# Fitting a minibinder to an oily patch with charged edges

Covering exposed hydrophobic side chains is harder when charges sit beside them, because a partner must displace water from the oily surface without stranding its polar neighbours. This site on a bacterial polymerase nucleotidyl transferase domain-containing protein poses that problem, with phenylalanines and a methionine set among acidic residues.

Target: MSPTPQLPVSTKGDLVALLSVNEPSLRGLGVQRLGLFGSFRRDQPTSESDVDLYVEFAPGQATFDHFMDLSFFCEALFGRRVEIVTPNSLSPHLGPHILRDLEYVLG

Starting binder, 63 residues: SILREFREILRKYPDDKAAAKEKFKELISEATGMSPDDIDIDNMDFDEVVSIASEAVDKEEEQ

Structure prediction before any mutation:
């Protein structure tokens, strides 16, 4: 049980693989669908890039404990800061741009 | 967004969920006008709180 905590994820392919291997854990934290956007979606991250995640929680699973645990889990897994957005956090004017860029990687 | 503020709080209190939840209550209180003592963080719908708090941010960003 040794995640690779000292090496930040550096490519889209590695990030997607980590998500796929950890799908049961993500589902246990209430995630129904998970999408990728931003620089990792475009496979152009830098050493300073956050991981940009779009998270849809399953009905009845949108709790503060799940948000907290998901945030800790993903930052430890990727070795990077994460940005989490949800459908209800998106601006009506800016949300369509995120959704157009979005690639679902879980669910 | 308020989700970014929540993440910053989590980074300050990585081993103390109770302290982080108290800071979440303060942020929600500031956004909604509710007293922190009246915010039941363990039973509130996260998506609903995010929706309400996001509306409050709109009036601060009038530029």
């Amino acid at each position: 049980m040794s995640p690779t905590p000292q090496l930040p994820v550096s490519t889209k392919g590695d990030l997607v693989a980590l998500l796929s291997v950890n799908e049961p854990s993500l589902r246990g934290l209430g995630v129904q669908r998970l999408g990728l956007f931003g620089s990792f979606r475009r496979d152009q991250p830098t050493s300073e890039s956050d991981v940009d995640l779009y998270v849809e929680f399953a009905p009845g699973q949108a709790t503060f404990d799940h948000f907290m645990d998901l945030s800790f889990f993903c930052e430890a897994l990727f070795g990077r800061r994460v940005e989490i957005v949800t459908p209800n956090s998106l601006s009506p004017h800016l949300g369509p741009h995120i959704l157009r860029d979005l690639e679902y990687v879980l669910g | 967004s308020i989700l970014r503020e929540f993440r910053e709080i989590l980074r300050k209190y990585p081993d103390d969920k109770a302290a982080a939840k108290e800071k979440f209550k303060e942020l929600i209180s500031e956004a909604t006008g509710m007293s922190p003592d009246d915010i039941d963080i363990d039973n509130m719908d996260f998506d609903e709180v995010v929706s309400i708090a996001s509306e409050a941010v709109d009036k601060e960003e009038e530029q």

All structures and binding outcomes here are computed, not measured. Each variant changes the binder and is compared with the reference, the best design so far.

## 1. F46W

Binder F46, in helix 3, nestles among target F57, A62, T63, F64 and F67, with a backbone hydrogen bond to A62. The F46W variant's predicted affinity comes out far behind the reference. No reliable pose emerges, possibly because tryptophan's double ring is too large here.

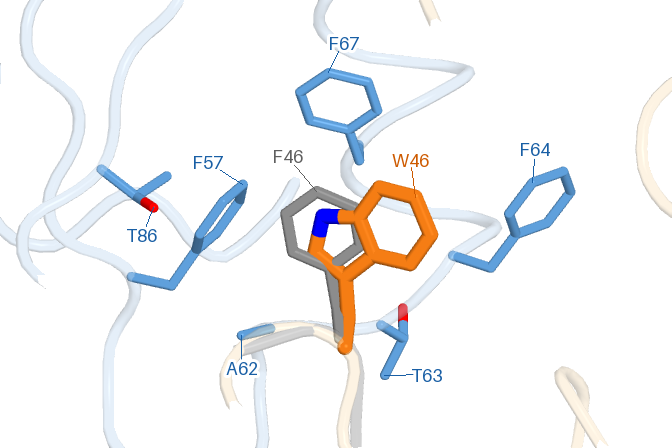
F46W beside target A62, F64 and F67, with the old side chain gray, the new one orange and target residues blue. These views use one predicted model apiece and draw its polar contacts as dashes; the text goes by what most predictions agree on, which may be fewer bonds.

## 2. F46L

This change puts a smaller, aliphatic side chain in the same phenylalanine's place. Should the binder carry F46L, its affinity is expected to hold steady. Leucine loses target F57 and T63 but keeps F64, F67 and the bond to A62, suggesting that a ring is optional. F46 stays.

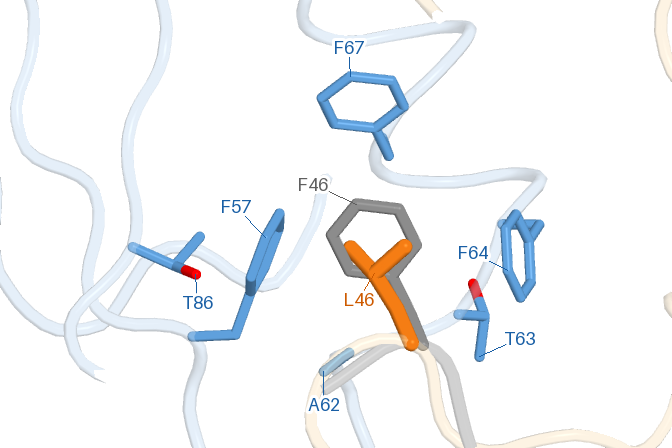
F46L among target F57, A62, F64 and F67.

## 3. L10Y and V50A

Binder L10, in helix 1, touches target M68 and F72, while V50, in helix 3, meets target N88 and S89. Following L10Y and V50A, the target is predicted to be bound worse than by the reference. Tyrosine adds target F67 and a hydrogen bond to S71, while alanine loses N88. Either change could be responsible.

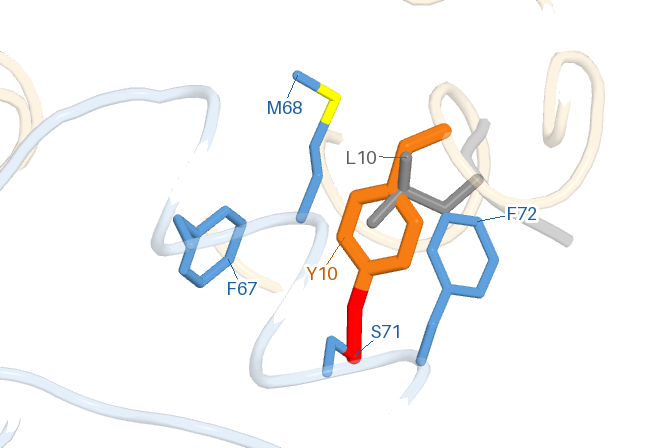
L10Y near target F67, M68, S71 and F72.

## 4. L10Y

Now only the leucine against target M68 and F72 changes. Judged against the reference, the L10Y variant's modelled hold is far looser. It has no dependable pose. Tyrosine probably fits poorly here, and V50A may have softened the penalty earlier.

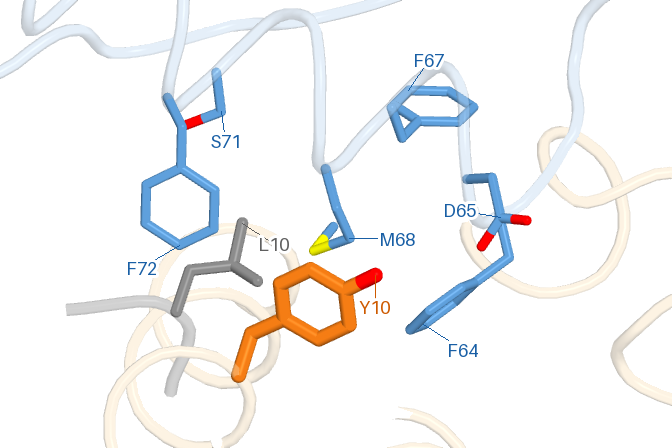
L10Y with target F64, F67, M68 and F72.

## 5. K25R, D47E and S54V

Binder K25, in helix 2, has no lasting target contact. In helix 3, D47 touches target A62 and bonds to N88 through its backbone, while S54 grazes N88 and S89. This variant's predicted affinity comes out ahead, making it the reference.

The longer E47 adds hydrogen bonds to target T86 and the N88 backbone, V54 rests against S89, and R25 stays uninvolved. Better reach and packing along helix 3 plausibly help, though no change is isolated.

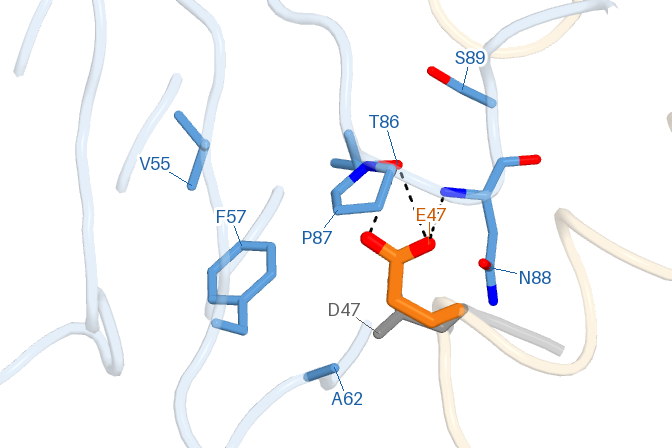
D47E beside target A62, T86 and N88.

## 6. I41L

Binder I41 leans on target F64 from a loop. With I41L, affinity is expected to stay level. Leucine touches the same ring, so the side chain's branching seems unimportant. I41 is retained.

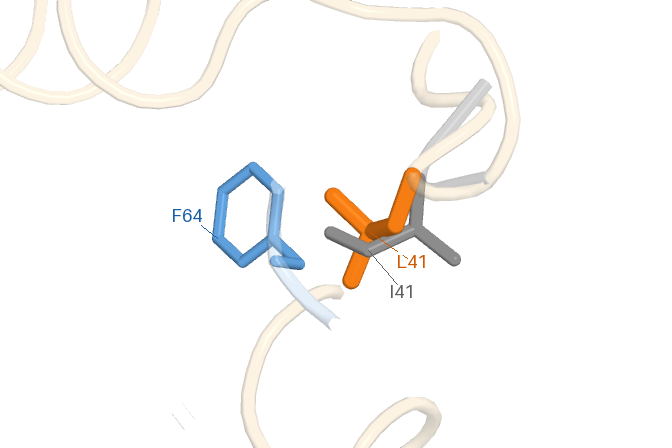
I41L next to target F64.

## 7. D58V

Binder D58, late in helix 3, just brushes target P92. Following D58V, the target is predicted to be bound better, and the change is carried forward. Valine also only brushes P92, so contacts don't explain the gain, though a nonpolar group may suit proline better than a charge does.

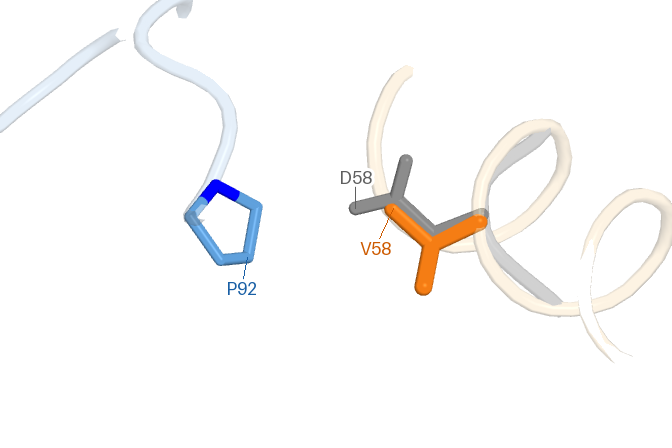
D58V near target P92.

## 8. P14V, K21Q and E47D

Binder P14, in a loop, skims target F72. K21, in helix 2, pairs with target D65 and touches M68, while E47 hydrogen-bonds to target T86 and N88. This variant's computed hold is far looser than the reference's, with no credible pose. Losing proline's rigidity, lysine's charge or glutamate's reach could each contribute.

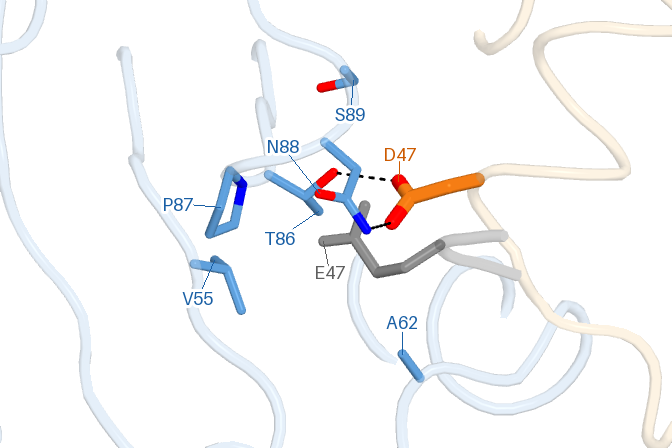
E47D beside target T86, P87 and N88.

## 9. L3F and P14M

Binder L3, in helix 1, lies against target F67, V85, T86 and S89, and P14 sits at the edge of target F72. Predicted affinity with L3F and P14M falls far behind. No pose is trustworthy. Phenylalanine may crowd its neighbours, but replacing the proline, as variant 8 also does, could matter too.

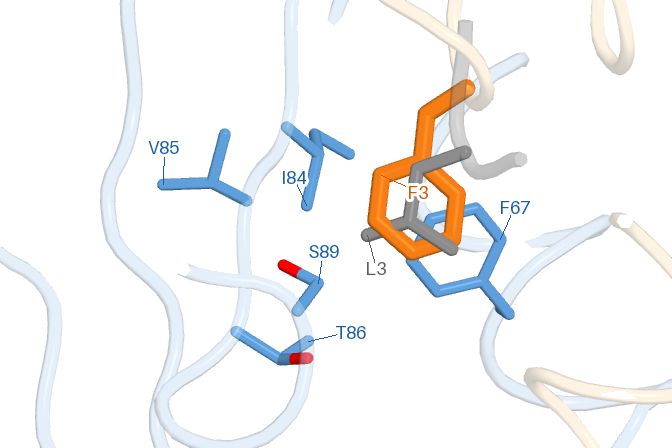
L3F among target F67, V85, T86 and S89.

## 10. L10Q and K17E

Binder L10 now contacts target F67, M68 and F72. K17, in helix 2, touches M68 and forms salt bridges with target D65 and D69. Should the binder carry L10Q and K17E, its affinity is expected to drop sharply. The pose is unresolved, but an amide on an oily patch and an acid facing acids are both plausible liabilities.

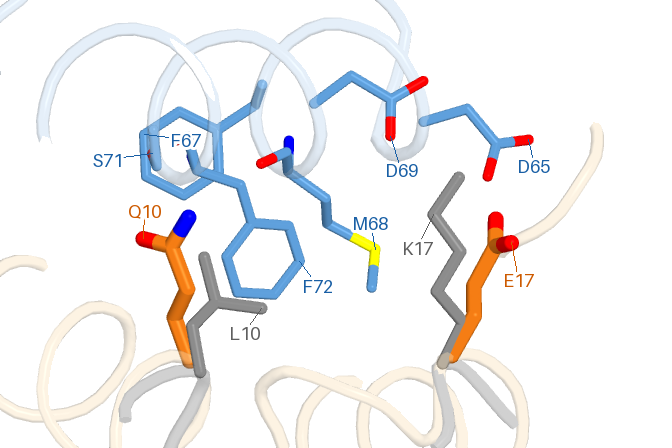
L10Q and K17E laid onto the earlier design's pose, near target D65, M68, D69 and F72.

## 11. V50K

Binder V50 sits against target N88 and S89. Following V50K, the target is predicted to be bound far worse. Lysine hardly reaches N88, and binder S51 and V54 lose their contacts with N88 and S89. The charge probably resists burial and unsettles this stretch of helix.

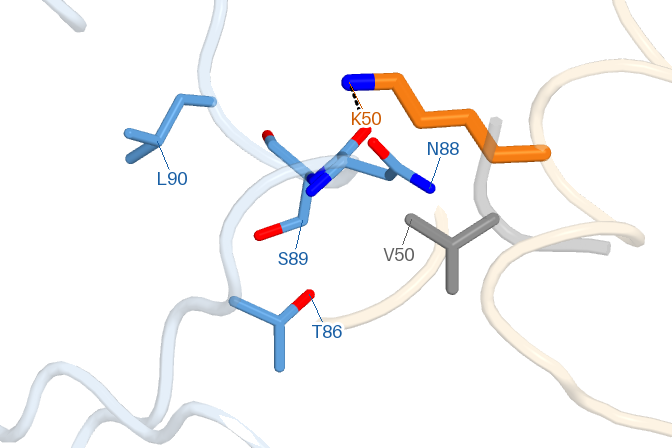
V50K beside target N88 and S89.

## 12. R7N, K17Y and M44K

Binder R7, in helix 1, pairs with target E83 and bonds to the V82 backbone. K17 bridges target D65 and D69, and loop residue M44 grazes target A62 and F64. This variant's modelled hold is looser than the reference's.

N7 hydrogen-bonds to target S71, Y17 bonds to D69 and touches M68 and F72, and K44 makes no lasting contact. Neutral hydrogen bonds may not repay the lost salt bridges, but the blame cannot be assigned.

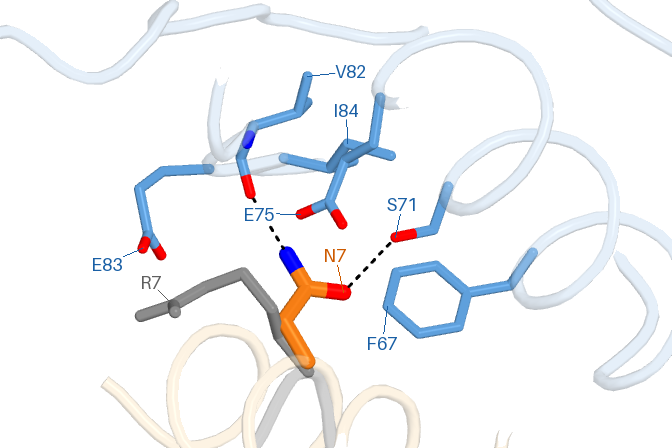
R7N near target S71, V82 and E83.

## 13. L10E, I28L and V54G

Binder L10 covers target F67, M68 and F72, I28 in helix 2 touches target F64, and V54 meets target S89. The variant's predicted affinity trails the reference. E10 keeps its neighbours and bonds to target S71, L28 keeps F64, and G54 loses S89. Burying an acid and putting flexible glycine in a helix are both likely costs.

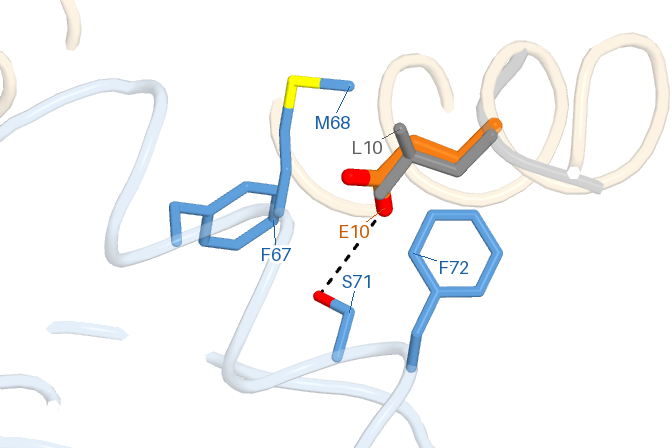
L10E among target F67, M68, S71 and F72.

## 14. V50M

This change lengthens the valine facing target N88 and S89. Should the binder carry V50M, its affinity is expected to rise, so it becomes the reference. Methionine keeps both neighbours, and its flexible, uncharged chain may fit where lysine's charge does not.

Elsewhere, binder S51 gains a hydrogen bond to target N88, and binder E61 one to target H93. Binder R7 pairs with target D50, while R7 and R11 release the target's V82 backbone and R11 loses E75.

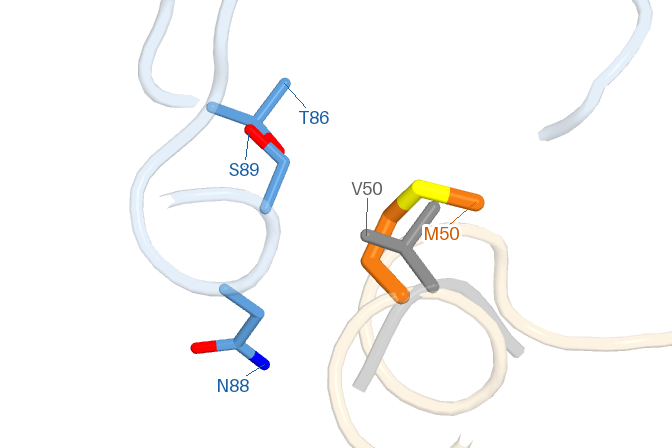
V50M beside target T86, N88 and S89.

## 15. Y13F

Binder Y13, in a loop, only skirts target F72. Following Y13F, predicted binding is as good as the reference's. Phenylalanine makes no consistent contact, suggesting that the hydroxyl contributes little. Y13 remains.

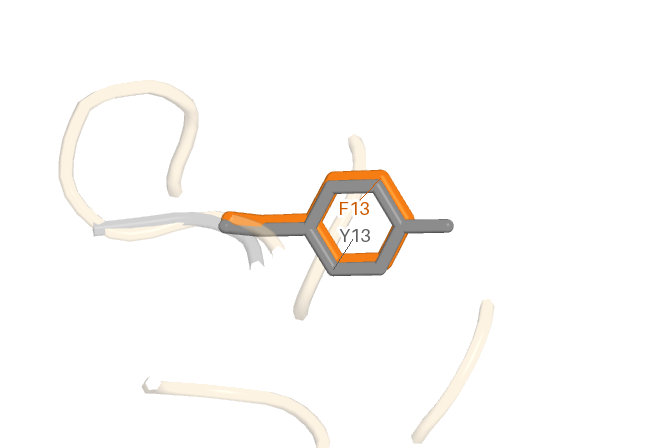
Y13F, with no target residue close enough to draw.

## 16. L10Q, I41D and F46L

Binder L10 touches target M68 and F72, I41 touches target F64, and F46 meets target A62, T63, F64 and F67. This variant's computed hold is far looser.

Q10 keeps its neighbours and bonds to the M68 backbone, D41 still abuts F64, and L46 loses T63. Binder F24 also leaves F64. Since F46L alone is neutral on the starting design, polar groups against oily surfaces are the likelier cause.

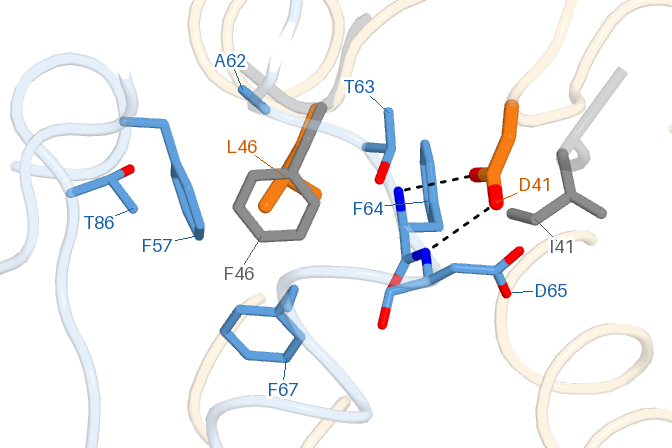
F46L and I41D around target A62, F64 and F67.

## 17. I41L

The isoleucine against target F64 changes again, now on a reference carrying V58 and M50. Predicted affinity comes out even. Leucine once more preserves the contact, so either hydrophobic shape seems adequate, and I41 stays.

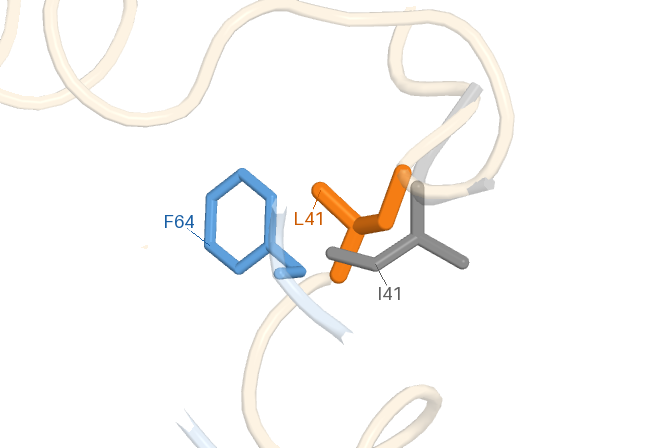
I41L alongside target F64.

## 18. R7G and F24M

Binder R7 pairs with target D50 but lies close to the like charge of target R81. F24, in helix 2, touches target F64 and M68. Should the binder carry R7G and F24M, its affinity is expected to rise, and both changes are kept.

G7 has no lasting target contact, and M24 retains only M68. Binder R11 regains target E75 and the V82 backbone, while binder E61 loses target H93. Removing R7 may ease repulsion and free R11, but asparagine there brought no gain in variant 12, and neither change is tested alone.

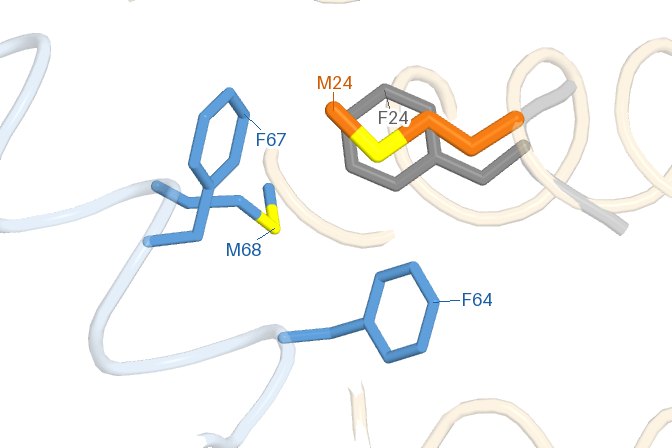
F24M near target F64, F67 and M68.

## What this target wants

Variant 18 is the best design overall, with a confidently modelled interface and predicted binding far better than the start's. It carries R7G, F24M, K25R, D47E, V50M, S54V and D58V.

Final binder: SILREFGEILRKYPDDKAAAKEKMRELISEATGMSPDDIDIDNMDFEEVMSIAVEAVVKEEEQ

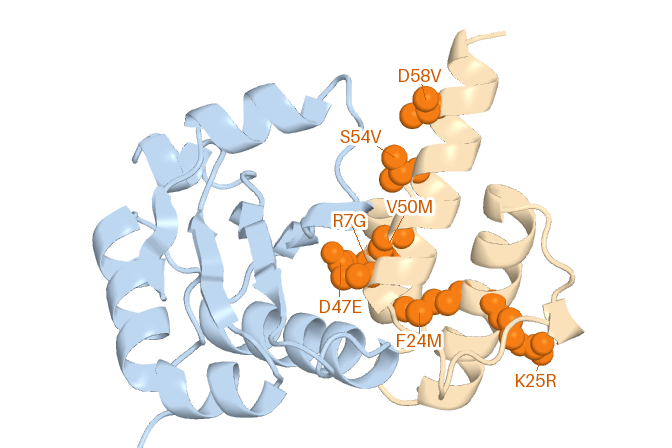
The whole final complex, with the target pale blue, the binder pale orange and side chains that differ from the start as orange spheres.

The predictions favor hydrophobic cover for target F64, F67, M68 and F72, supplied by binder L3, F6, L10, M24, I28, I41, F46 and V49. Position 46 accepts phenylalanine or leucine, and position 41 isoleucine or leucine. Every variant that replaces L10 fares worse, even when it adds a hydrogen bond.

At the rim, the favored design sets binder K17 and K21 against target D65 and D69, and binder R4 and R11 against target E83, with R11 also reaching E75. Along the target's T86 to P92 stretch, the predictions favor methionine at binder position 50 and valine at 58. Glutamate at 47 and valine at 54 have support only as part of a group.

The models argue against tryptophan at 46, tyrosine at 10 and lysine at 50. More tentatively, from combined changes, they discourage polar residues at 10 and 41, an acid at 17 and replacing P14.